# Substitutions in a minibinder against a nucleotidyltransferase domain-containing protein

The target was a nucleotidyltransferase domain-containing protein from Alphaproteobacteria.

Target sequence: MTISDADLSAMSATLVETIHPERIILFGSLARGTANEDSDIDLLVVVDEGFQERSRWRELLKIRKLLAPFPMPKDILLYSRDEVARWQHSANHIITHALREGRPLYERH

Starting binder: MAEMVIRLLEEAERNGTSYEDAYKKAVKVGSPEDAAKLRATYEKLSKKFPDLKIDDLMLVVLGRFL

Co-folded model of the target and the binder:
């Protein structure tokens, strides 16, 4: 199944309405323009606050449930703004990988 | 499988242990079917992200099953 730009916009809007992220970044083959019908959806979701007072994993579960209507396999990364700032220049970190090839689907202004 | 994975990830964060250890525990205590899914996902994602540190890779692998 090939995901369309409309599907990406719908996914983004769904997350924005509920999670209120700072950014949503598409990466992987869809961002590179090399996707085929078997490609995963790869998203980095950046939120304002860290996970000191809330469970990252339960928030990620919430995100995955929100996106369940979109049937492709998904790699969804959930990090705070401060974590992105800390690791964005680190070699071999998944954040750096996502930022290097990614393009924004949503940025708060 | 999702509740097992969440429990192991939260345990790893609470104890300061690695996500690689959480993955190994999930494979050990999960059903043979769940263990096979975990291993297949690890093999796929290790090829997709060949330069990723092992602990970041394990986080992505386990995240698929939430």
């Amino acid at each position: 199944m090939t995901i369309s730009d409309a599907d990406l916009s719908a996914m983004s809007a769904t997350l924005v309405e509920t999670i209120h992220p700072e950014r949503i970044i598409l990466f992987g083959s869809l961002a590179r323009g090399t996707a085929n019908e078997d490609s995963d959806i790869d998203l980095l979701v950046v939120v304002d606050e860290g996970f000191q007072e809330r469970s990252r994993w339960r928030e990620l579960l919430k995100i995955r449930k929100l996106l369940a209507p979109f049937p492709m396999p998904k790699d969804i990364l959930l990090y705070s703004r401060d974590e992105v700032a800390r690791w964005q220049h680190s070699a071999n970190h998944i954040i750096t990988h996502a930022l290097r090839e990614g393009r924004p689907l949503y940025e708060r202004h | 499988m999702a509740e097992m994975v969440i429990r192991l990830l939260e345990e790893a964060e609470r104890n300061g242990t690695s996500y690689e250890d959480a993955y190994k525990k999930a494979v050990k205590v999960g059903s043979p079917e769940d263990a096979a899914k975990l291993r297949a996902t690890y093999e796929k994602l290790s090829k997709k992200f060949p330069d990723l540190k092992i602990d970041d890779l394990m986080l992505v692998v386990l995240g698929r099953f939430l």

None of these binders was made or assayed; all structures and binding effects are computed predictions.

## 1. Pro32→Gly and Lys53→Ser

Binder Pro32, in helix 3, had no stable target contact, and loop residue Lys53 only grazed target Ala91 and Asn92. Replacing both left predicted binding about the same, so the starting design remained the current lead. Gly32 stayed uninvolved, while Ser53 formed a backbone-to-backbone hydrogen bond with target Asn92, without evident net benefit.

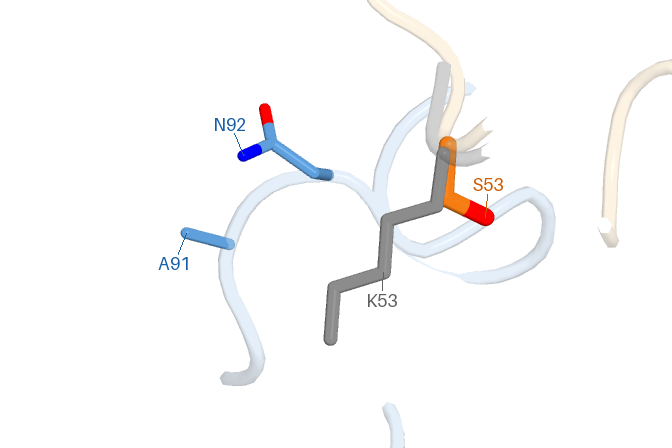
Lys53→Ser beside target Ala91 and Asn92, with the old side chain gray, the new one orange and target residues blue. Dashes in these pictures mark polar contacts in a single prediction; the description keeps to bonds found in a majority of the models.

## 2. Leu52→Asn and Asp56→His

Binder loop residue Leu52 rested against target Ile94, and Asp56, in helix 4, skimmed target Asn92, His93 and Ile94. The modelled interface deteriorated. Asn52 still met Ile94, and His56 lay against His93 and hydrogen-bonded to it. Placing a polar amide against hydrophobic isoleucine may have outweighed that bond, though neither substitution was isolated.

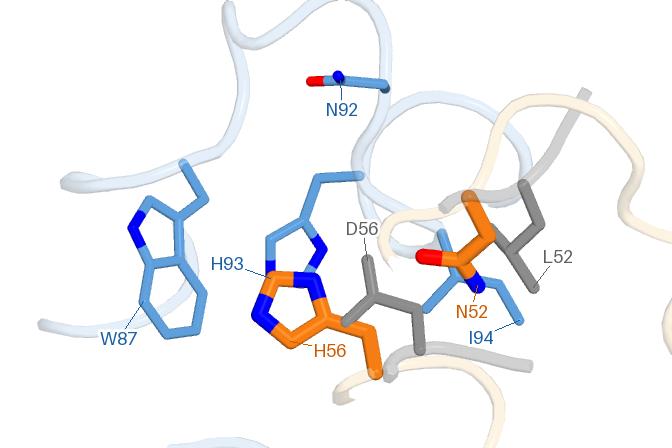
Leu52→Asn and Asp56→His with target Trp87, Asn92, His93 and Ile94.

## 3. Leu52→Met and Asp56→Ser

This candidate changed the same two binder residues beside target Ile94. It was about as likely to bind, by the model, and was not kept. Met52 reached target His93, Ile94 and His97, and Ser56 contacted Ile94. Methionine probably preserved the nonpolar surface that leucine had supplied.

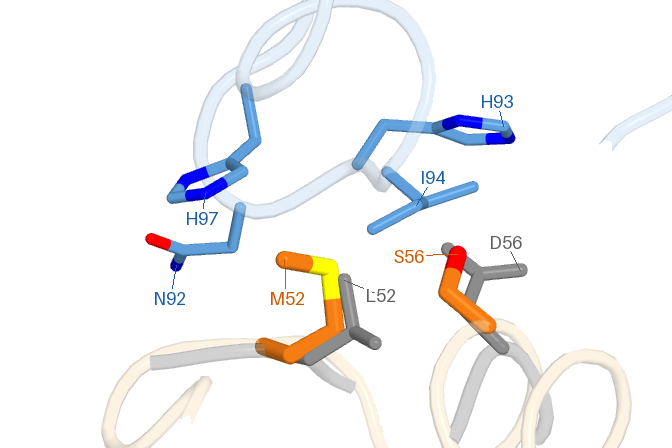
Leu52→Met and Asp56→Ser with target Asn92, His93, Ile94 and His97.

## 4. Glu10→Pro and Phe49→Lys

In binder helix 1, Glu10 hydrogen-bonded to target Ser55 and formed a salt bridge with Arg58. Binder loop residue Phe49 nestled against target Phe27, Ile94 and His97. The substitutions were predicted to impair binding. Pro10 touched only target Trp57, and Lys49 paired with target Asp42 and Asp75. Proline can distort a helix and lysine gave up aromatic packing, so either could have been responsible.

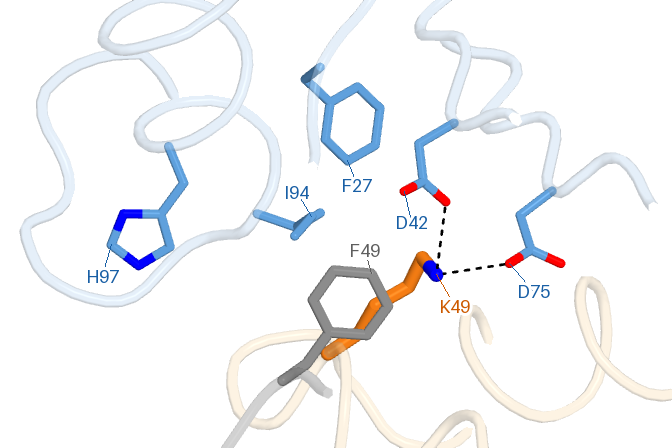
Phe49→Lys with target Phe27, Asp42, Asp75, Ile94 and His97.

## 5. Phe49→Tyr and Arg64→Tyr

Binder Phe49 occupied the patch around target Ile94, while binder Arg64, in helix 4, formed salt bridges with target Asp40 and Asp75. The candidate was expected to be a weaker binder. Tyr49 hydrogen-bonded to Asp75 but left target Phe27, and Tyr64 leaned on Asp75. Losing the charge pairing with this acidic patch was a plausible cause.

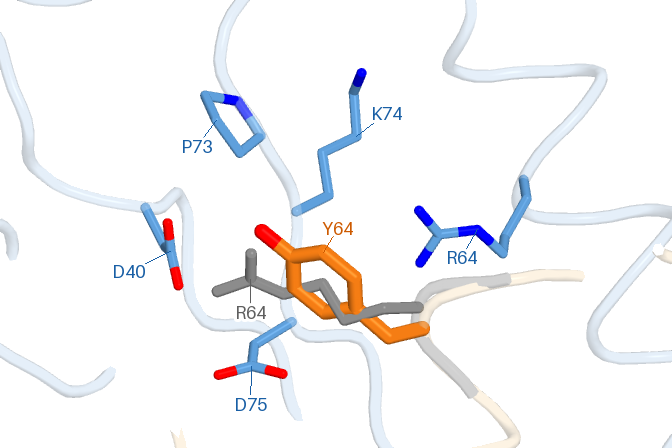
Binder Arg64→Tyr with target Asp40, Arg64, Pro73, Lys74 and Asp75.

## 6. Phe49→Trp

Here only the binder's ring against target Phe27, Ile94 and His97 changed. The modelled interface held level, and the current lead stood. Trp49 kept Ile94 and exchanged the other partners for target Asp75, suggesting that the site could accommodate a larger aromatic group.

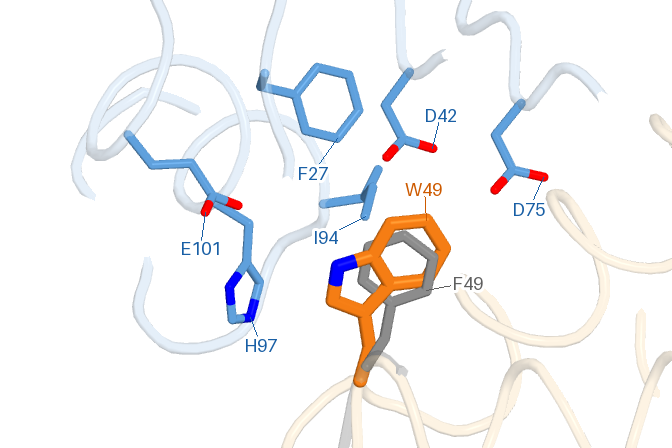
Phe49→Trp among target residues including Phe27, Asp75, Ile94 and His97.

## 7. Tyr19→Phe and Asp56→Gln

Tyr19, in binder helix 2, lay against target Trp57, while Asp56 only brushed target Asn92, His93 and Ile94. The modelled interface improved, and this candidate became the current lead. Phe19 retained Trp57, which binder Leu9 now engaged through a backbone hydrogen bond, and Gln56 settled against His93. The longer, neutral glutamine may have fitted better, or removing the hydroxyl may have suited the tryptophan; their contributions were not separated.

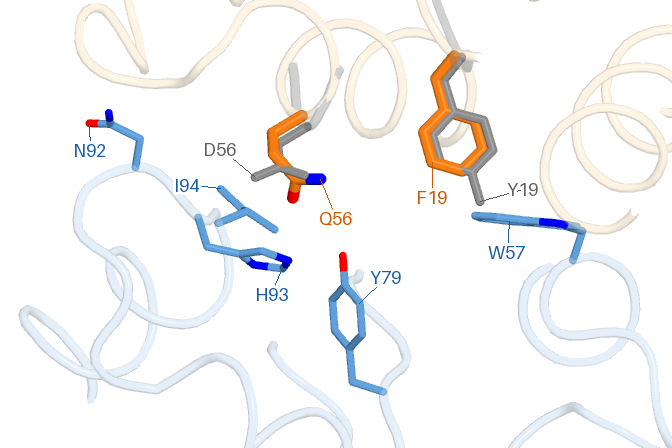
Asp56→Gln and Tyr19→Phe with target Trp57, Tyr79, Asn92, His93 and Ile94.

## 8. Glu13→Met

In the current lead, Glu13 of helix 1 formed a salt bridge with target Arg56 and both touched and hydrogen-bonded to target Trp57, although it sat near the like-charged target Glu83. With methionine, the design was far less likely to bind, by the model. Met13 kept only nonpolar contact with Trp57, and binder Ile6 lost target Arg58 and Leu61. The carboxylate probably helped position helix 1.

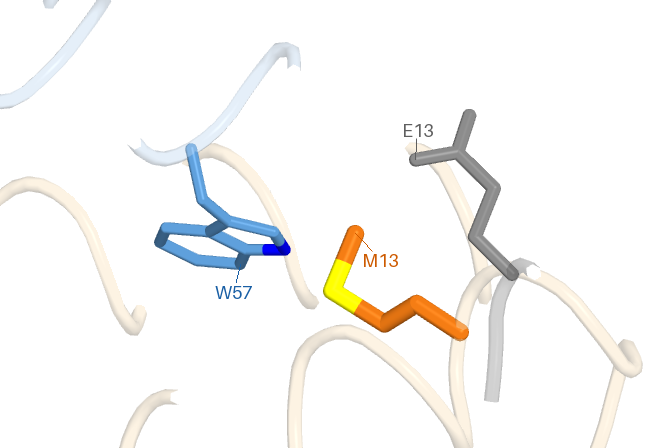
Glu13→Met near target Trp57, with the old binder overlaid on the new pose.

## 9. Glu13→Phe

The same binder glutamate, partner to target Arg56 and Trp57, became aromatic. This was predicted to impair binding. Phe13 found no lasting target contact, and binder Ile6 again lost target Arg58 and Leu61. Hydrophobic bulk apparently could not replace the polar interactions.

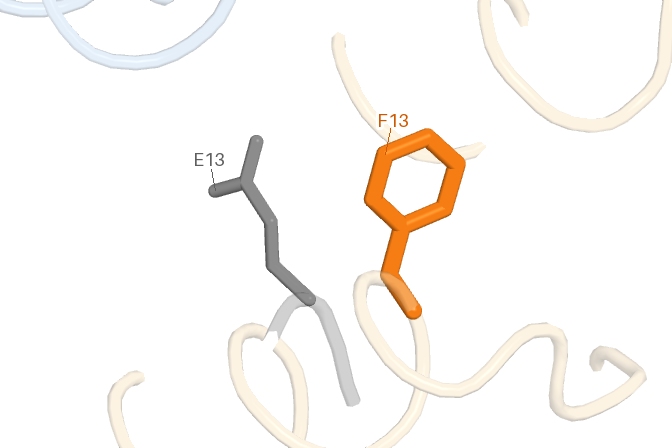
Glu13→Phe, with the old binder overlaid on the new pose and no target residue close enough to draw.

## 10. Phe19→Gly and Gln56→Lys

Binder Phe19 and Gln56 rested on target Trp57 and His93, respectively. Their replacement gave what was expected to be a weaker binder. Lys56 still met His93, but Gly19 made no sustained contact. Removing the ring beside Trp57 seemed the likelier cause, although lysine's charge could have contributed.

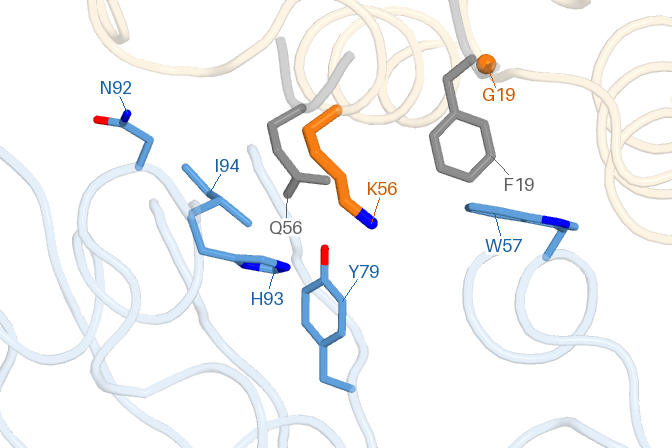
Gln56→Lys and Phe19→Gly with target Trp57, Tyr79, Asn92, His93 and Ile94.

## 11. Lys53→Ser

Binder Lys53 lay against target Asn92 in the current lead. Serine was predicted to improve binding and was carried forward. Its backbone hydrogen-bonded to that of Asn92, and binder Asp51 gained a backbone hydrogen bond to the same residue, perhaps seating the loop better. In candidate 1, accompanied by Pro32→Gly and on the starting sequence, serine had brought neither the Asp51 bond nor a gain.

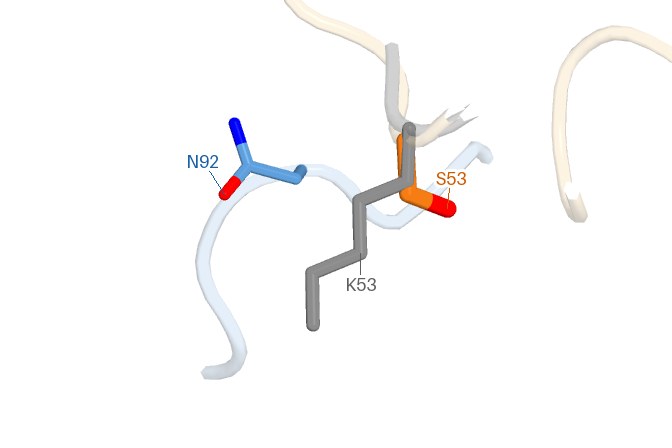
Lys53→Ser beside target Asn92.

## 12. Leu45→Tyr

Leu45, in binder helix 3, made only glancing contact with target Asp75. With tyrosine there, the modelled interface deteriorated. Tyr45 pressed against Asp75 and hydrogen-bonded to it, but binder Asp51 lost its bond to target Asn92, and binder Arg64 approached target Arg64. Crowding or charge repulsion may have outweighed the added bond.

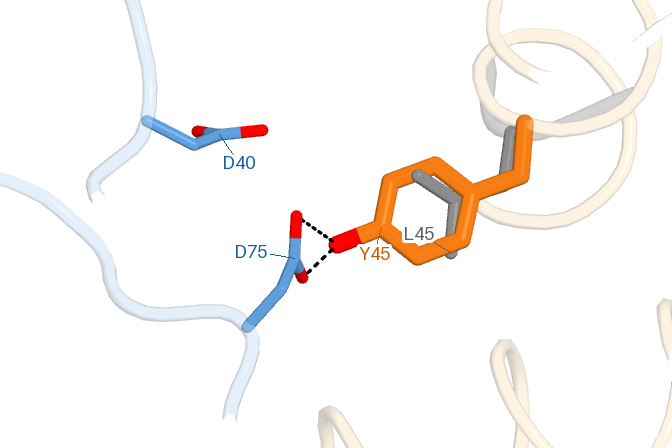
Leu45→Tyr with target Asp40 and Asp75.

## 13. Glu13→Gln and Leu45→Tyr

Binder Glu13 held target Arg56 and Trp57, while Leu45 just reached target Asp75. This candidate was expected to be a much weaker binder. Tyr45 bonded to Asp75 again, but Gln13 merely grazed target Phe51 and Trp57. The drop exceeded that with Tyr45 alone, pointing to an added cost from losing glutamate's interactions.

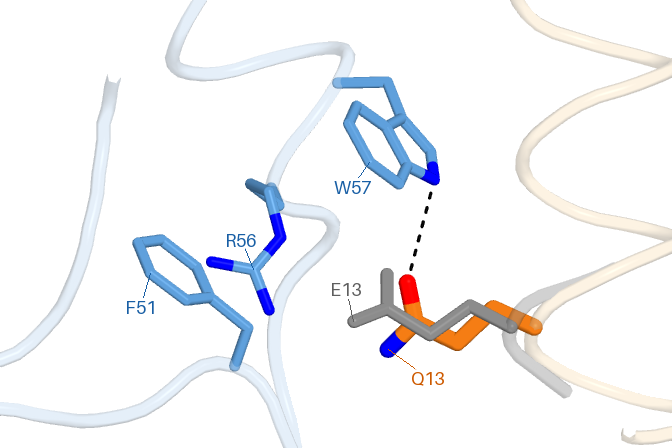
Glu13→Gln with target Phe51, Arg56 and Trp57.

## 14. Phe19→Tyr and Gln56→Asp

Binder Phe19 contacted target Trp57, and Gln56 by now hydrogen-bonded to target His93 and the Ile94 backbone. Restoring the starting residues made binding less likely, by the model. Tyr19 kept Trp57 and Asp56 kept the Ile94 bond, but its link to His93 disappeared, as did binder Asp51's bond to target Asn92. These losses may explain the decline, which agreed with candidate 7.

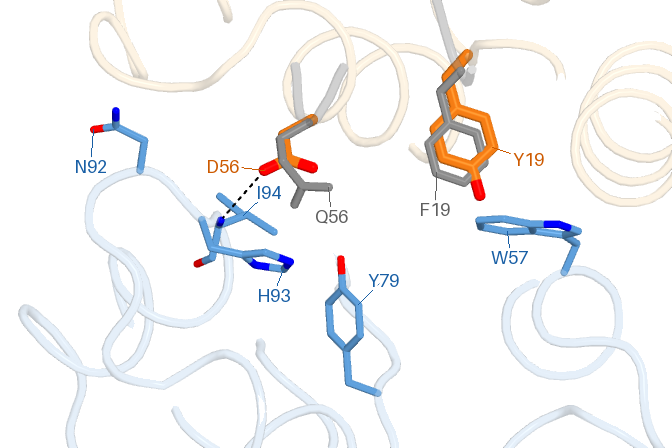
Gln56→Asp and Phe19→Tyr with target Trp57, Tyr79, Asn92, His93 and Ile94.

## 15. Glu13→Gln

This substitution alone neutralized the binder side chain facing target Arg56 and Trp57 while preserving its size. Predicted binding weakened. Gln13 still hydrogen-bonded to Trp57 but lost its packing there and the Arg56 salt bridge. As with methionine and phenylalanine, the missing negative charge was a likely reason.

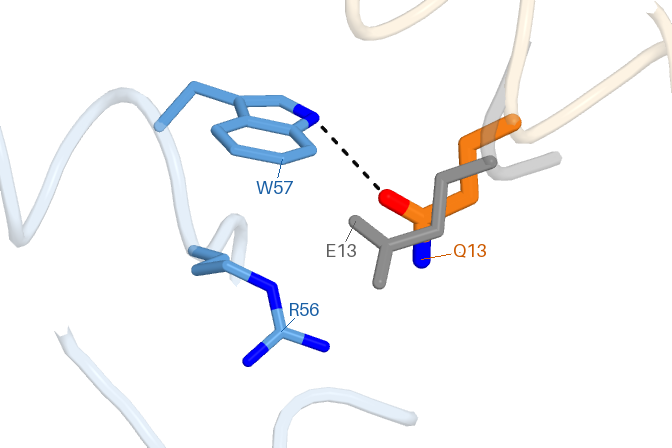
Glu13→Gln beside target Arg56 and Trp57.

## 16. Asp51→Tyr and Leu66→Val

Binder loop residue Asp51 had a backbone hydrogen bond to target Asn92. The binder's terminal Leu66 touched target Leu60 and had a backbone hydrogen bond to target Arg64. Together the substitutions were predicted to improve binding, and the candidate became the current lead. Tyr51 lay against target His97, while Val66 kept leucine's contacts and added target Leu61. Better packing at either site may have outweighed the loop's lost hydrogen bonds to Asn92.

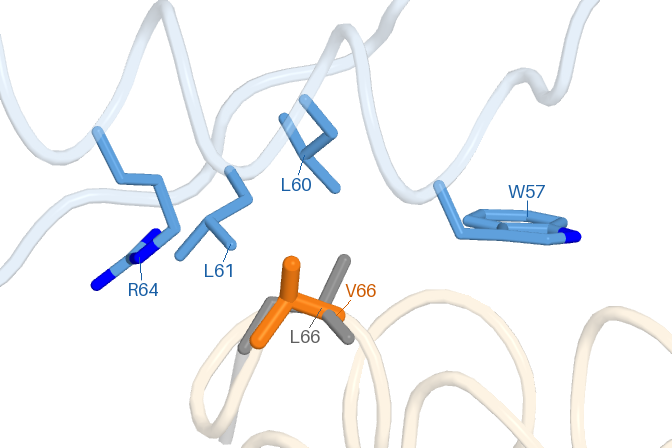
Leu66→Val with target Trp57, Leu60, Leu61 and Arg64.

## 17. Leu9→Arg and Phe19→Ile

Binder Leu9 and Phe19 both bordered target Trp57, with Leu9 also making a backbone hydrogen bond to it. The modelled interface deteriorated sharply. Arg9 touched Trp57 without that bond, Ile19 lost contact, and binder Glu3 and Ile6 released target Arg58. A positive charge near the target's arginines, loss of the aromatic ring, or both may have unseated helix 1.

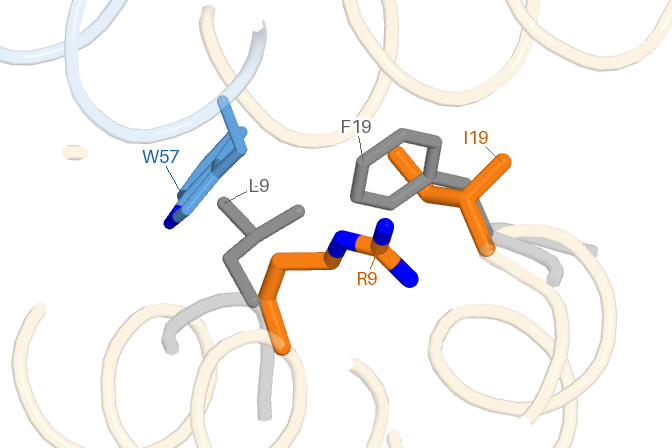
Leu9→Arg and Phe19→Ile near target Trp57, with the old binder overlaid on the new pose.

## The resulting design and what the predictions favor

Candidate 16 was the best overall and was expected to be a far stronger binder than the start. It carried Tyr19→Phe, Asp51→Tyr, Lys53→Ser, Asp56→Gln and Leu66→Val.

Final binder: MAEMVIRLLEEAERNGTSFEDAYKKAVKVGSPEDAAKLRATYEKLSKKFPYLSIDQLMLVVLGRFV

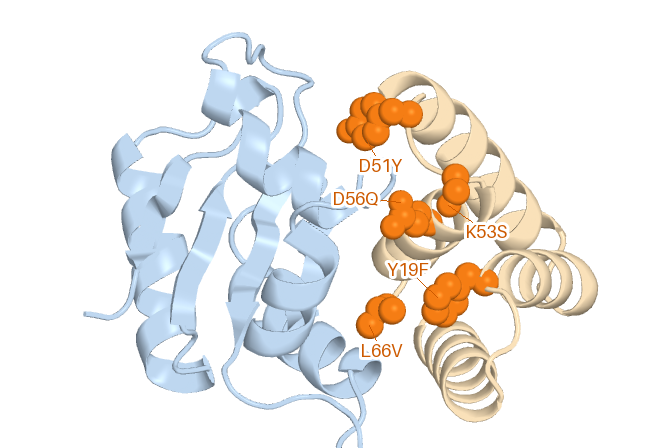
The final complex, with the target pale blue, the binder pale orange and side chains that differ from the start as orange spheres.

The predictions favor surrounding target Trp57 with hydrophobic side chains, here binder Ile6, Leu9, Phe19 and Leu59. They also favor complementary charges. Binder Glu3, Glu10 and Glu13 faced target Arg56 and Arg58, while binder Lys44, Lys48 and Arg64 faced the target patch of Asp40, Asp42 and Asp75. Glu13 had the most direct support, since every replacement impaired predicted binding.

Around target Ile94, the model favors an aromatic residue at binder position 49, a nonpolar one at 52 and serine at 53. Gln56 with Phe19, and Tyr51 with Val66, were supported only as pairs. The predictions argue against removing the charge at binder position 13 or placing tyrosine at 45 and, less directly, against losing the ring at 19 or the charge at 64. An extra hydrogen bond did not reliably compensate for disturbed packing or salt bridges.